# Designing a minibinder for a Spo0A homolog

The target is the stage 0 sporulation protein A homolog from Desulfosporosinus.

Target sequence: MNINKINVLIADDNRAFNELLCEYLDCQNEIIVVGTAFDGLDAVDLIIKEEPDVVVLDIIMPKLDGVGVINKINSAKINRKPQFIMLSAMGDENITQQALDLGAKYFIQKPFDMDTLVNKIRELLYDKQLEVSA

Starting binder sequence: QESILEIMQRILNLLMIDSEESEDELDELFDELEALIEELEKKEEENKDDPEFQVMVRFFRRQRRRRRRRRRRRRRRRRRR

Every structure and effect described here is computed rather than measured.

## The binder's first and fourth helices

The first trial makes Met16Phe, Val55Ile and Phe59Tyr in the starting binder, our initial template. Met16, on helix 1, rests against the target's Phe17, Lys110, Pro111, Phe112 and Met114. On helix 4, Val55 grazes target Glu23, while Phe59 lies against Glu19, Leu20 and Glu23. For this variant, predicted affinity declines. No reliable binding arrangement emerges, so any explanation is tentative, but a rigid ring may fit poorly where flexible methionine sat.

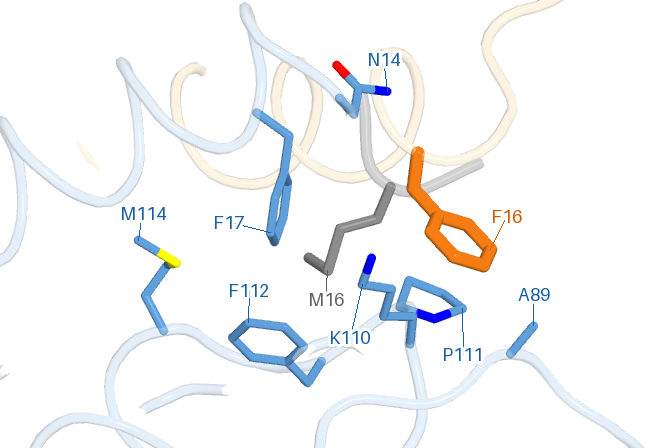
Met16Phe near target Phe17, Lys110, Pro111, Phe112 and Met114, with the old side chain gray, the new one orange and target residues blue. Each close-up shows one of several predicted models, with close polar atoms joined by dashes; only those that persist from model to model count as bonds in the text.

Next, Met16Phe is paired with Arg66Tyr, replacing a helix 4 arginine that forms a salt bridge with target Glu19. Modelled binding is diminished, and the binder's placement is again uncertain. Tyrosine cannot supply the bridge's positive charge, although the phenylalanine could equally be responsible.

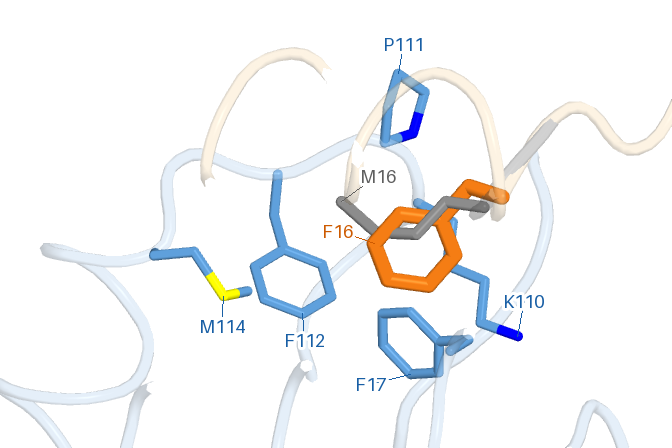
Met16Phe beside target Phe17, Pro111, Phe112 and Met114.

Leu12Tyr and Asp18Gly follow. Leu12 nestles among the target's Phe17, Leu20, Leu21, Tyr24 and Met114, whereas Asp18, in a binder loop, has no lasting contact. Binding is expected to be weaker, with no dependable model of the complex. Tyrosine may be too bulky for this spot, or glycine may loosen the loop.

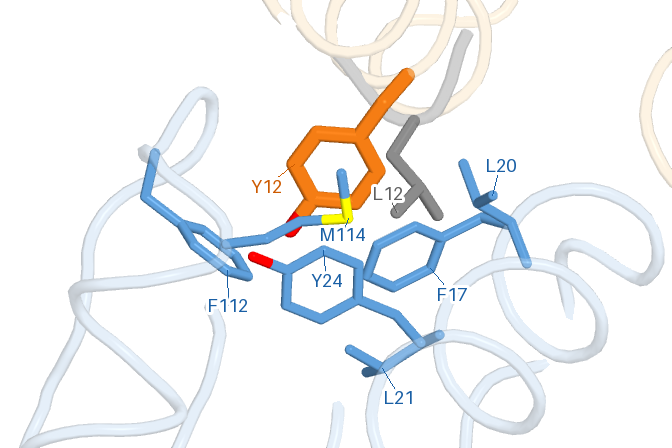
Leu12Tyr among target Phe17, Leu20, Leu21, Tyr24 and Met114.

Asp18Glu and Arg62Asn alter that same loop residue and a helix 4 arginine that only brushes target Glu19. Predicted affinity stays about the same. The longer Glu18 just reaches target Asn14, and Asn62 makes no steady contact, so one marginal touch seems to replace another.

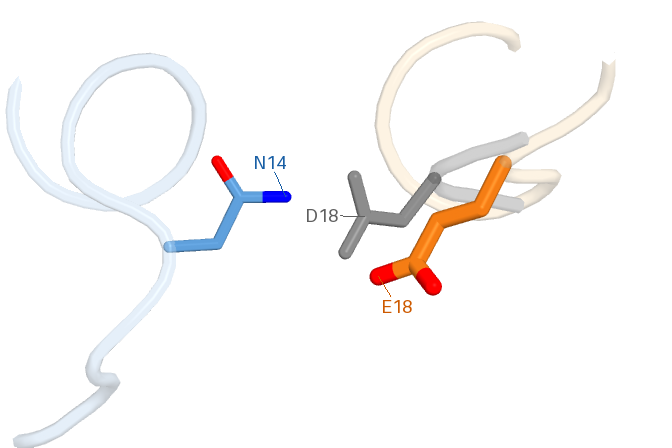
Asp18Glu next to target Asn14.

Met16Val comes with Arg66Tyr, changing the methionine by the target's Phe17 and Lys110–Met114 stretch, and the arginine paired with Glu19. The computed result is a loss in affinity relative to the template, without a trustworthy pose. Valine is short and a poor helix former, but every trial at position 16 also alters helix 4, so the cause stays unresolved.

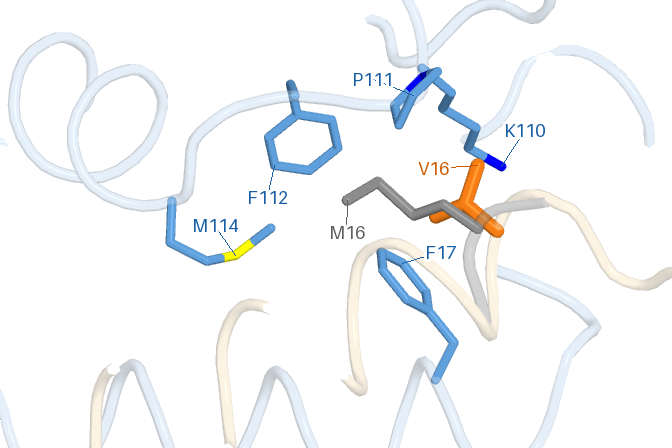
Met16Val with target Phe17, Lys110, Pro111, Phe112 and Met114.

## Helix 1 between the target's Tyr24 and its Lys110–Asp113 loop

Leu5Tyr and Leu15Ala change two helix 1 leucines. Leu5 leans on target Tyr24, and Leu15 covers target Ala16 and Phe17 while making a backbone hydrogen bond with Asn14. Predicted affinity holds roughly steady.

The binder shifts, and Tyr5 hydrogen-bonds to the backbone of target Met114 and Asp115. Ala15 keeps Asn14 and Phe17 but lets go of Ala16. Binder Gln9 gains hydrogen bonds to the backbone of target Phe112 and Met114, while binder Met8 leaves Leu20, Glu23 and Tyr24. Gains and losses appear to cancel.

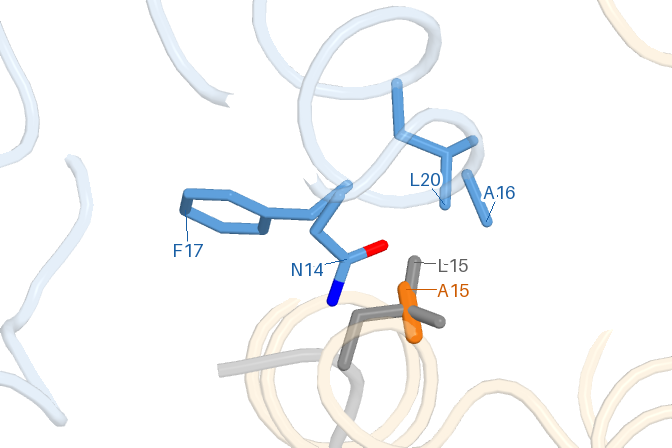
Leu15Ala facing target Asn14, Ala16, Phe17 and Leu20.

Now Leu5Lys, Gln9Leu and Arg74Trp are examined. Leu5 touches target Tyr24, Gln9 hydrogen-bonds to that tyrosine and meets Met114, and Arg74 has no regular partner. Modelled binding is essentially unaffected. Leu9 lies against target Tyr24 and Met114, Lys5 skims Cys27 and Gln28, and Trp74 stays out of contact. Binder Met16 loses target Lys110. Leucine's nonpolar packing may make up for the missing hydrogen bond.

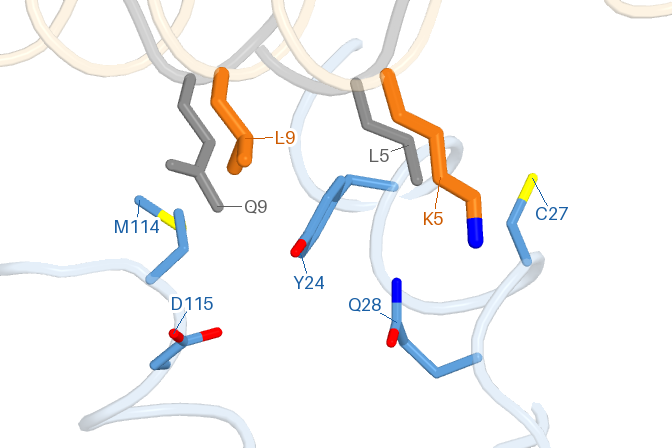
Gln9Leu and Leu5Lys near target Tyr24, Cys27, Gln28 and Met114.

The next trial combines Leu12Gln, Glu52Ile and Gln63Met. Leu12 occupies the target's hydrophobic patch around Phe17, Leu20 and Tyr24. On helix 4, Glu52 has no stable contact, and Gln63 hydrogen-bonds to target Glu19. Binding is predicted to be far stronger, and this variant becomes the template.

The binder repositions. Gln12 sits against target Phe17, Pro111 and Met114 and hydrogen-bonds to the Phe112 backbone. Ile52 covers target Tyr24 and Cys27, with binder Val55 joining it at Cys27, while Met63 has no steady contact. Binder Leu5 moves from target Tyr24 to Asp113. Plausibly, glutamine anchors helix 1 to the loop with a bond that leucine's side chain cannot make, while isoleucine gives Tyr24 a new nonpolar partner. No substitution can be credited alone.

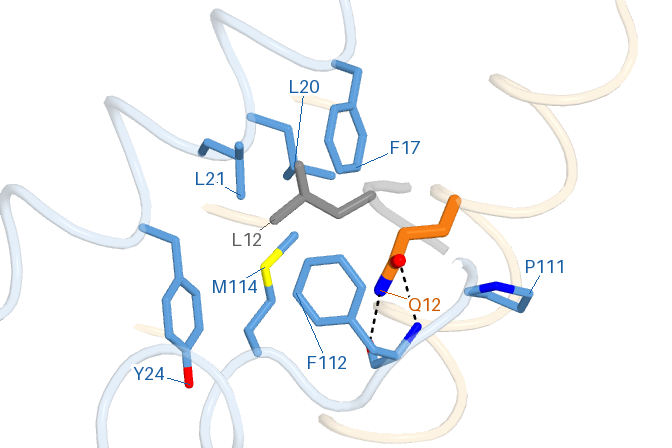
Leu12Gln amid target Phe17, Leu20, Tyr24, Pro111, Phe112 and Met114.

Glu2Asp, Gln12Leu and Ile52Glu then change a residue with no steady contact, the glutamine bonded to target Phe112, and the isoleucine on Tyr24 and Cys27. Predicted affinity goes down. The pose shifts, with Leu12 back in its original patch and neither Asp2 nor Glu52 engaging the target. Since Met63 is still present, positions 12 and 52, taken together, probably account for at least part of the earlier gain.

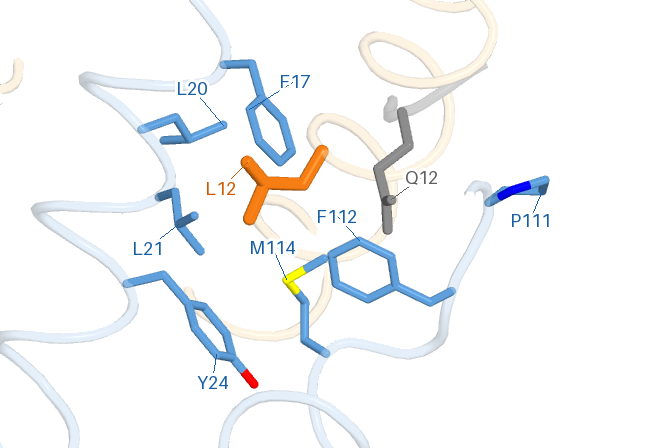
Gln12Leu alongside target Phe17, Leu20, Leu21, Tyr24 and Phe112.

## The target's acidic residues and loop backbone

Leu5Ile and Arg66Asp replace the binder residues that touch target Asp113 and form a salt bridge with target Glu19, respectively. The variant is expected to show a large loss in affinity, and it finds no convincing placement. Aspartate would put a negative charge near Glu19, turning attraction into repulsion. That fits the losses seen when tyrosine removed the same bridge, though Ile5 may contribute.

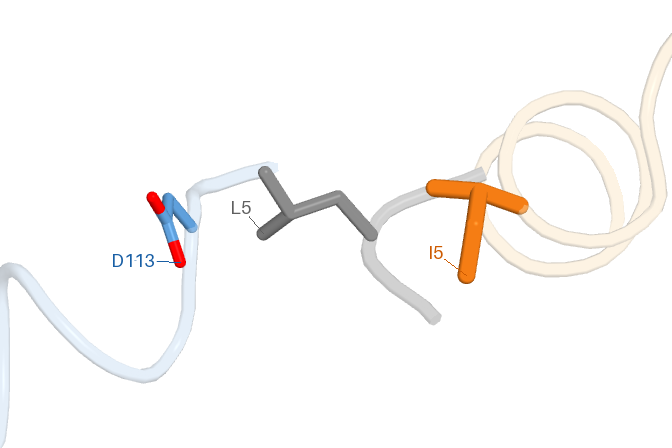
Leu5Ile by target Asp113, with the variant laid onto the template's pose.

Gln12Asp, Leu15Ala and Ile52Met alter the binder's contacts with the target's Phe112 backbone, its Ala16 and Phe17, and its Tyr24 and Cys27, in that order. Computed affinity declines sharply, and the complex is too uncertain for contacts to be read. Aspartate is shorter than glutamine, cannot donate a side-chain hydrogen bond when charged, and would bring that charge into nonpolar surroundings. Ala15 was tolerated alongside Tyr5, but on a different template, so it remains a suspect, as does Met52.

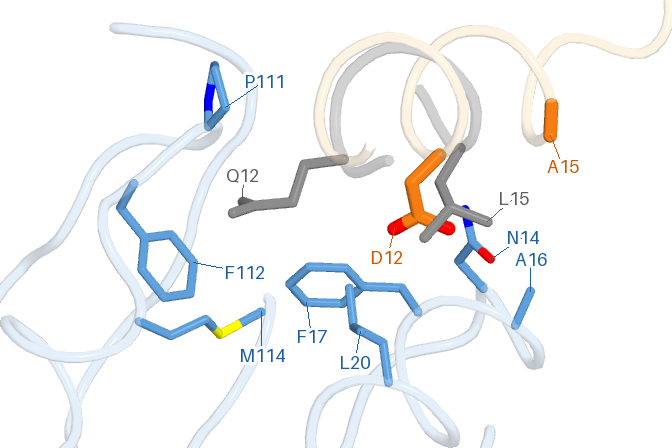
Gln12Asp and Leu15Ala near target Asn14, Ala16, Phe17 and Phe112, with the variant laid onto the template's pose.

Here Leu5Arg and Gln9Leu are tested. In the current template, Leu5 rests on target Asp113 and Gln9 has no consistent contact. Modelled binding is greatly enhanced, and both substitutions pass into the template.

Leu9 settles on target Pro111 and Phe112, and binder Asn13 also reaches Pro111, although the binder's Met8 and Met56 shed some contacts. Arg5 lies against target Asp113, where its charge may help even though no salt bridge is modelled. Leucine probably suits the nonpolar proline ring. It faced Tyr24 and Met114 in its earlier, neutral trial, so its value may depend on the pose or on the accompanying arginine.

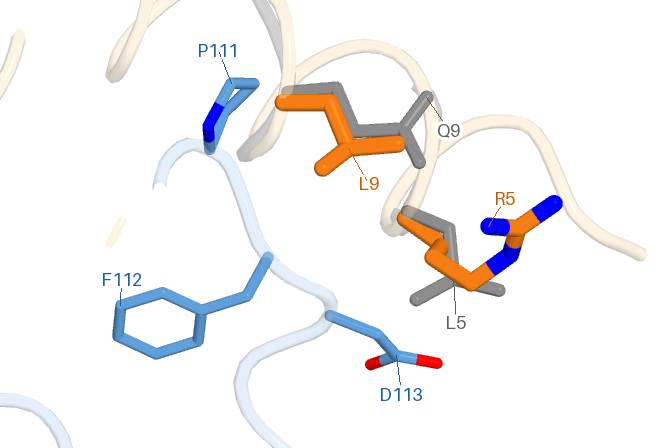
Gln9Leu and Leu5Arg against target Pro111, Phe112 and Asp113.

## Around the target's Phe17, Cys27 and Pro111

Asn13Glu, Leu15Ile and Ile52Pro come next. Asn13 touches target Pro111, Leu15 meets Asn14, Ala16 and Phe17, and Ile52 covers Tyr24 and Cys27. Binding is predicted to be much weaker. Glu13 keeps Pro111, and Ile15 adds target Leu20 to its contacts, but Pro52 disengages. Helix 4 makes new contacts through Arg58 and Phe59. Proline, placed directly after the binder's Pro51, may distort the start of this helix.

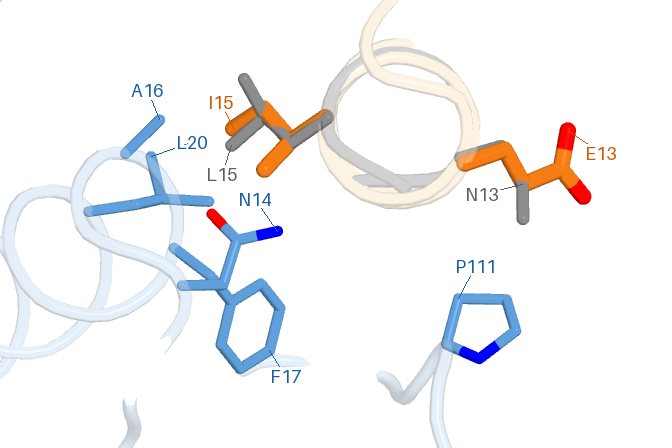
Leu15Ile and Asn13Glu near target Asn14, Ala16, Phe17, Leu20 and Pro111.

Ile52Pro is then combined with Asp24Glu, on the binder's helix 2. Ile52 sits on target Tyr24 and Cys27, while Asp24 has no persistent contact. Predicted affinity drops steeply. Glu24 stays clear of the target, making proline the likelier cause. This time Pro52 keeps both partners, though binder Met8 loses target Leu20 and Leu9 loses Pro111 as other contacts form. A change in helix geometry would fit both proline trials better than simple loss of contact at position 52.

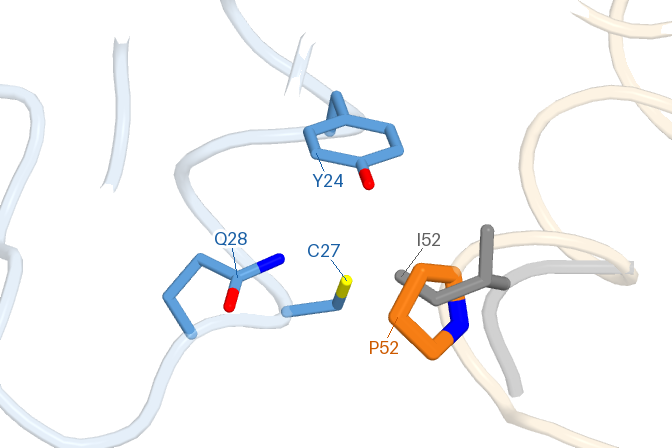
Ile52Pro beside target Tyr24, Cys27 and Gln28.

Leu15Ile and Glu25Asp change the leucine over target Ala16 and Phe17 and a helix 2 residue outside the interface. The binder is expected to lose affinity relative to the template. Ile15 keeps the same partners, Asp25 gains none, and binder Asn13 slips off target Pro111. The contacts explain little here, though both new residues generally favor helices less than those they replace.

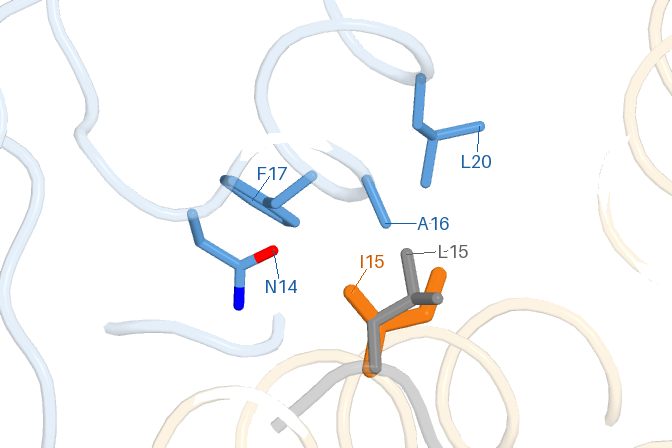
Leu15Ile facing target Asn14, Ala16, Phe17 and Leu20.

Leu9Met, Asn13Leu and Pro51Glu replace the leucine on target Pro111 and Phe112, the asparagine on Pro111, and a proline that lightly touches Cys27. For this variant, modelled affinity declines. Met9 and Leu13 retain their partners, Glu51 makes no steady contact, and binder Met16 loses target Lys110. The binder's Met8 and Ile11 gain packing, so the contacts offer no clear reason for the decline.

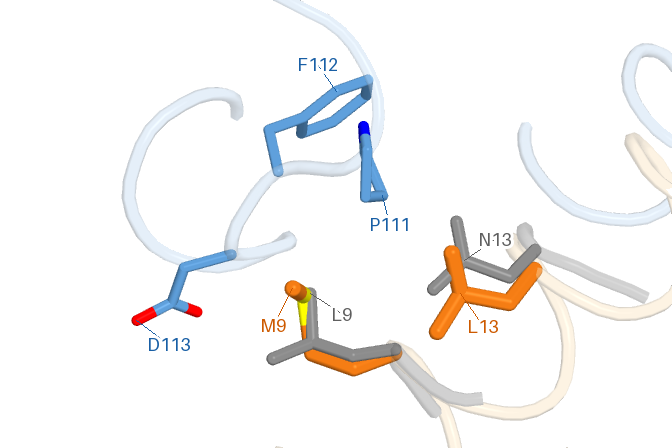
Leu9Met and Asn13Leu by target Pro111, Phe112 and Asp113.

## The whole interface

The best design carries Leu12Gln, Glu52Ile and Gln63Met, together with Leu5Arg and Gln9Leu. It is predicted to bind far better than the starting binder, with a confidently modelled interface.

Final binder sequence: QESIREIMLRIQNLLMIDSEESEDELDELFDELEALIEELEKKEEENKDDPIFQVMVRFFRRMRRRRRRRRRRRRRRRRRR

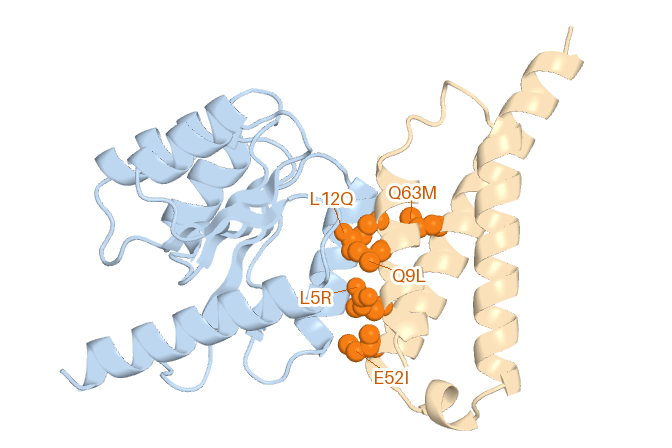
The final complex, with the target pale blue, the binder pale orange and side chains that differ from the start shown as orange spheres.

The predictions favor a binder that holds the target's Lys110–Asp113 loop with helix 1. That means a neutral hydrogen-bonding glutamine at position 12 for the Phe112 backbone, leucine at 9 over Pro111 and Phe112, and arginine at 5 beside Asp113. Binder Asn13 and Met16 complete this edge at Pro111 and Lys110.

On the target's neighboring helix, they favor nonpolar side chains: binder Leu15 over Ala16 and Phe17, Met8 over Leu20 and Tyr24, Phe59 over Ala16 and Leu20, Ile52 over Tyr24 and Cys27, and Val55 at Cys27. The acidic residues there are best met with positive charge, with binder Arg66 bridging to Glu19 and Arg62 to both Glu19 and Glu23.

The predictions argue against proline at binder position 52, aspartate or tyrosine at 12, and giving up the charge at 66. More tentatively, they disfavor isoleucine at 15 and phenylalanine or valine at 16. Each of these was tried only alongside other substitutions, so its individual cost remains an inference.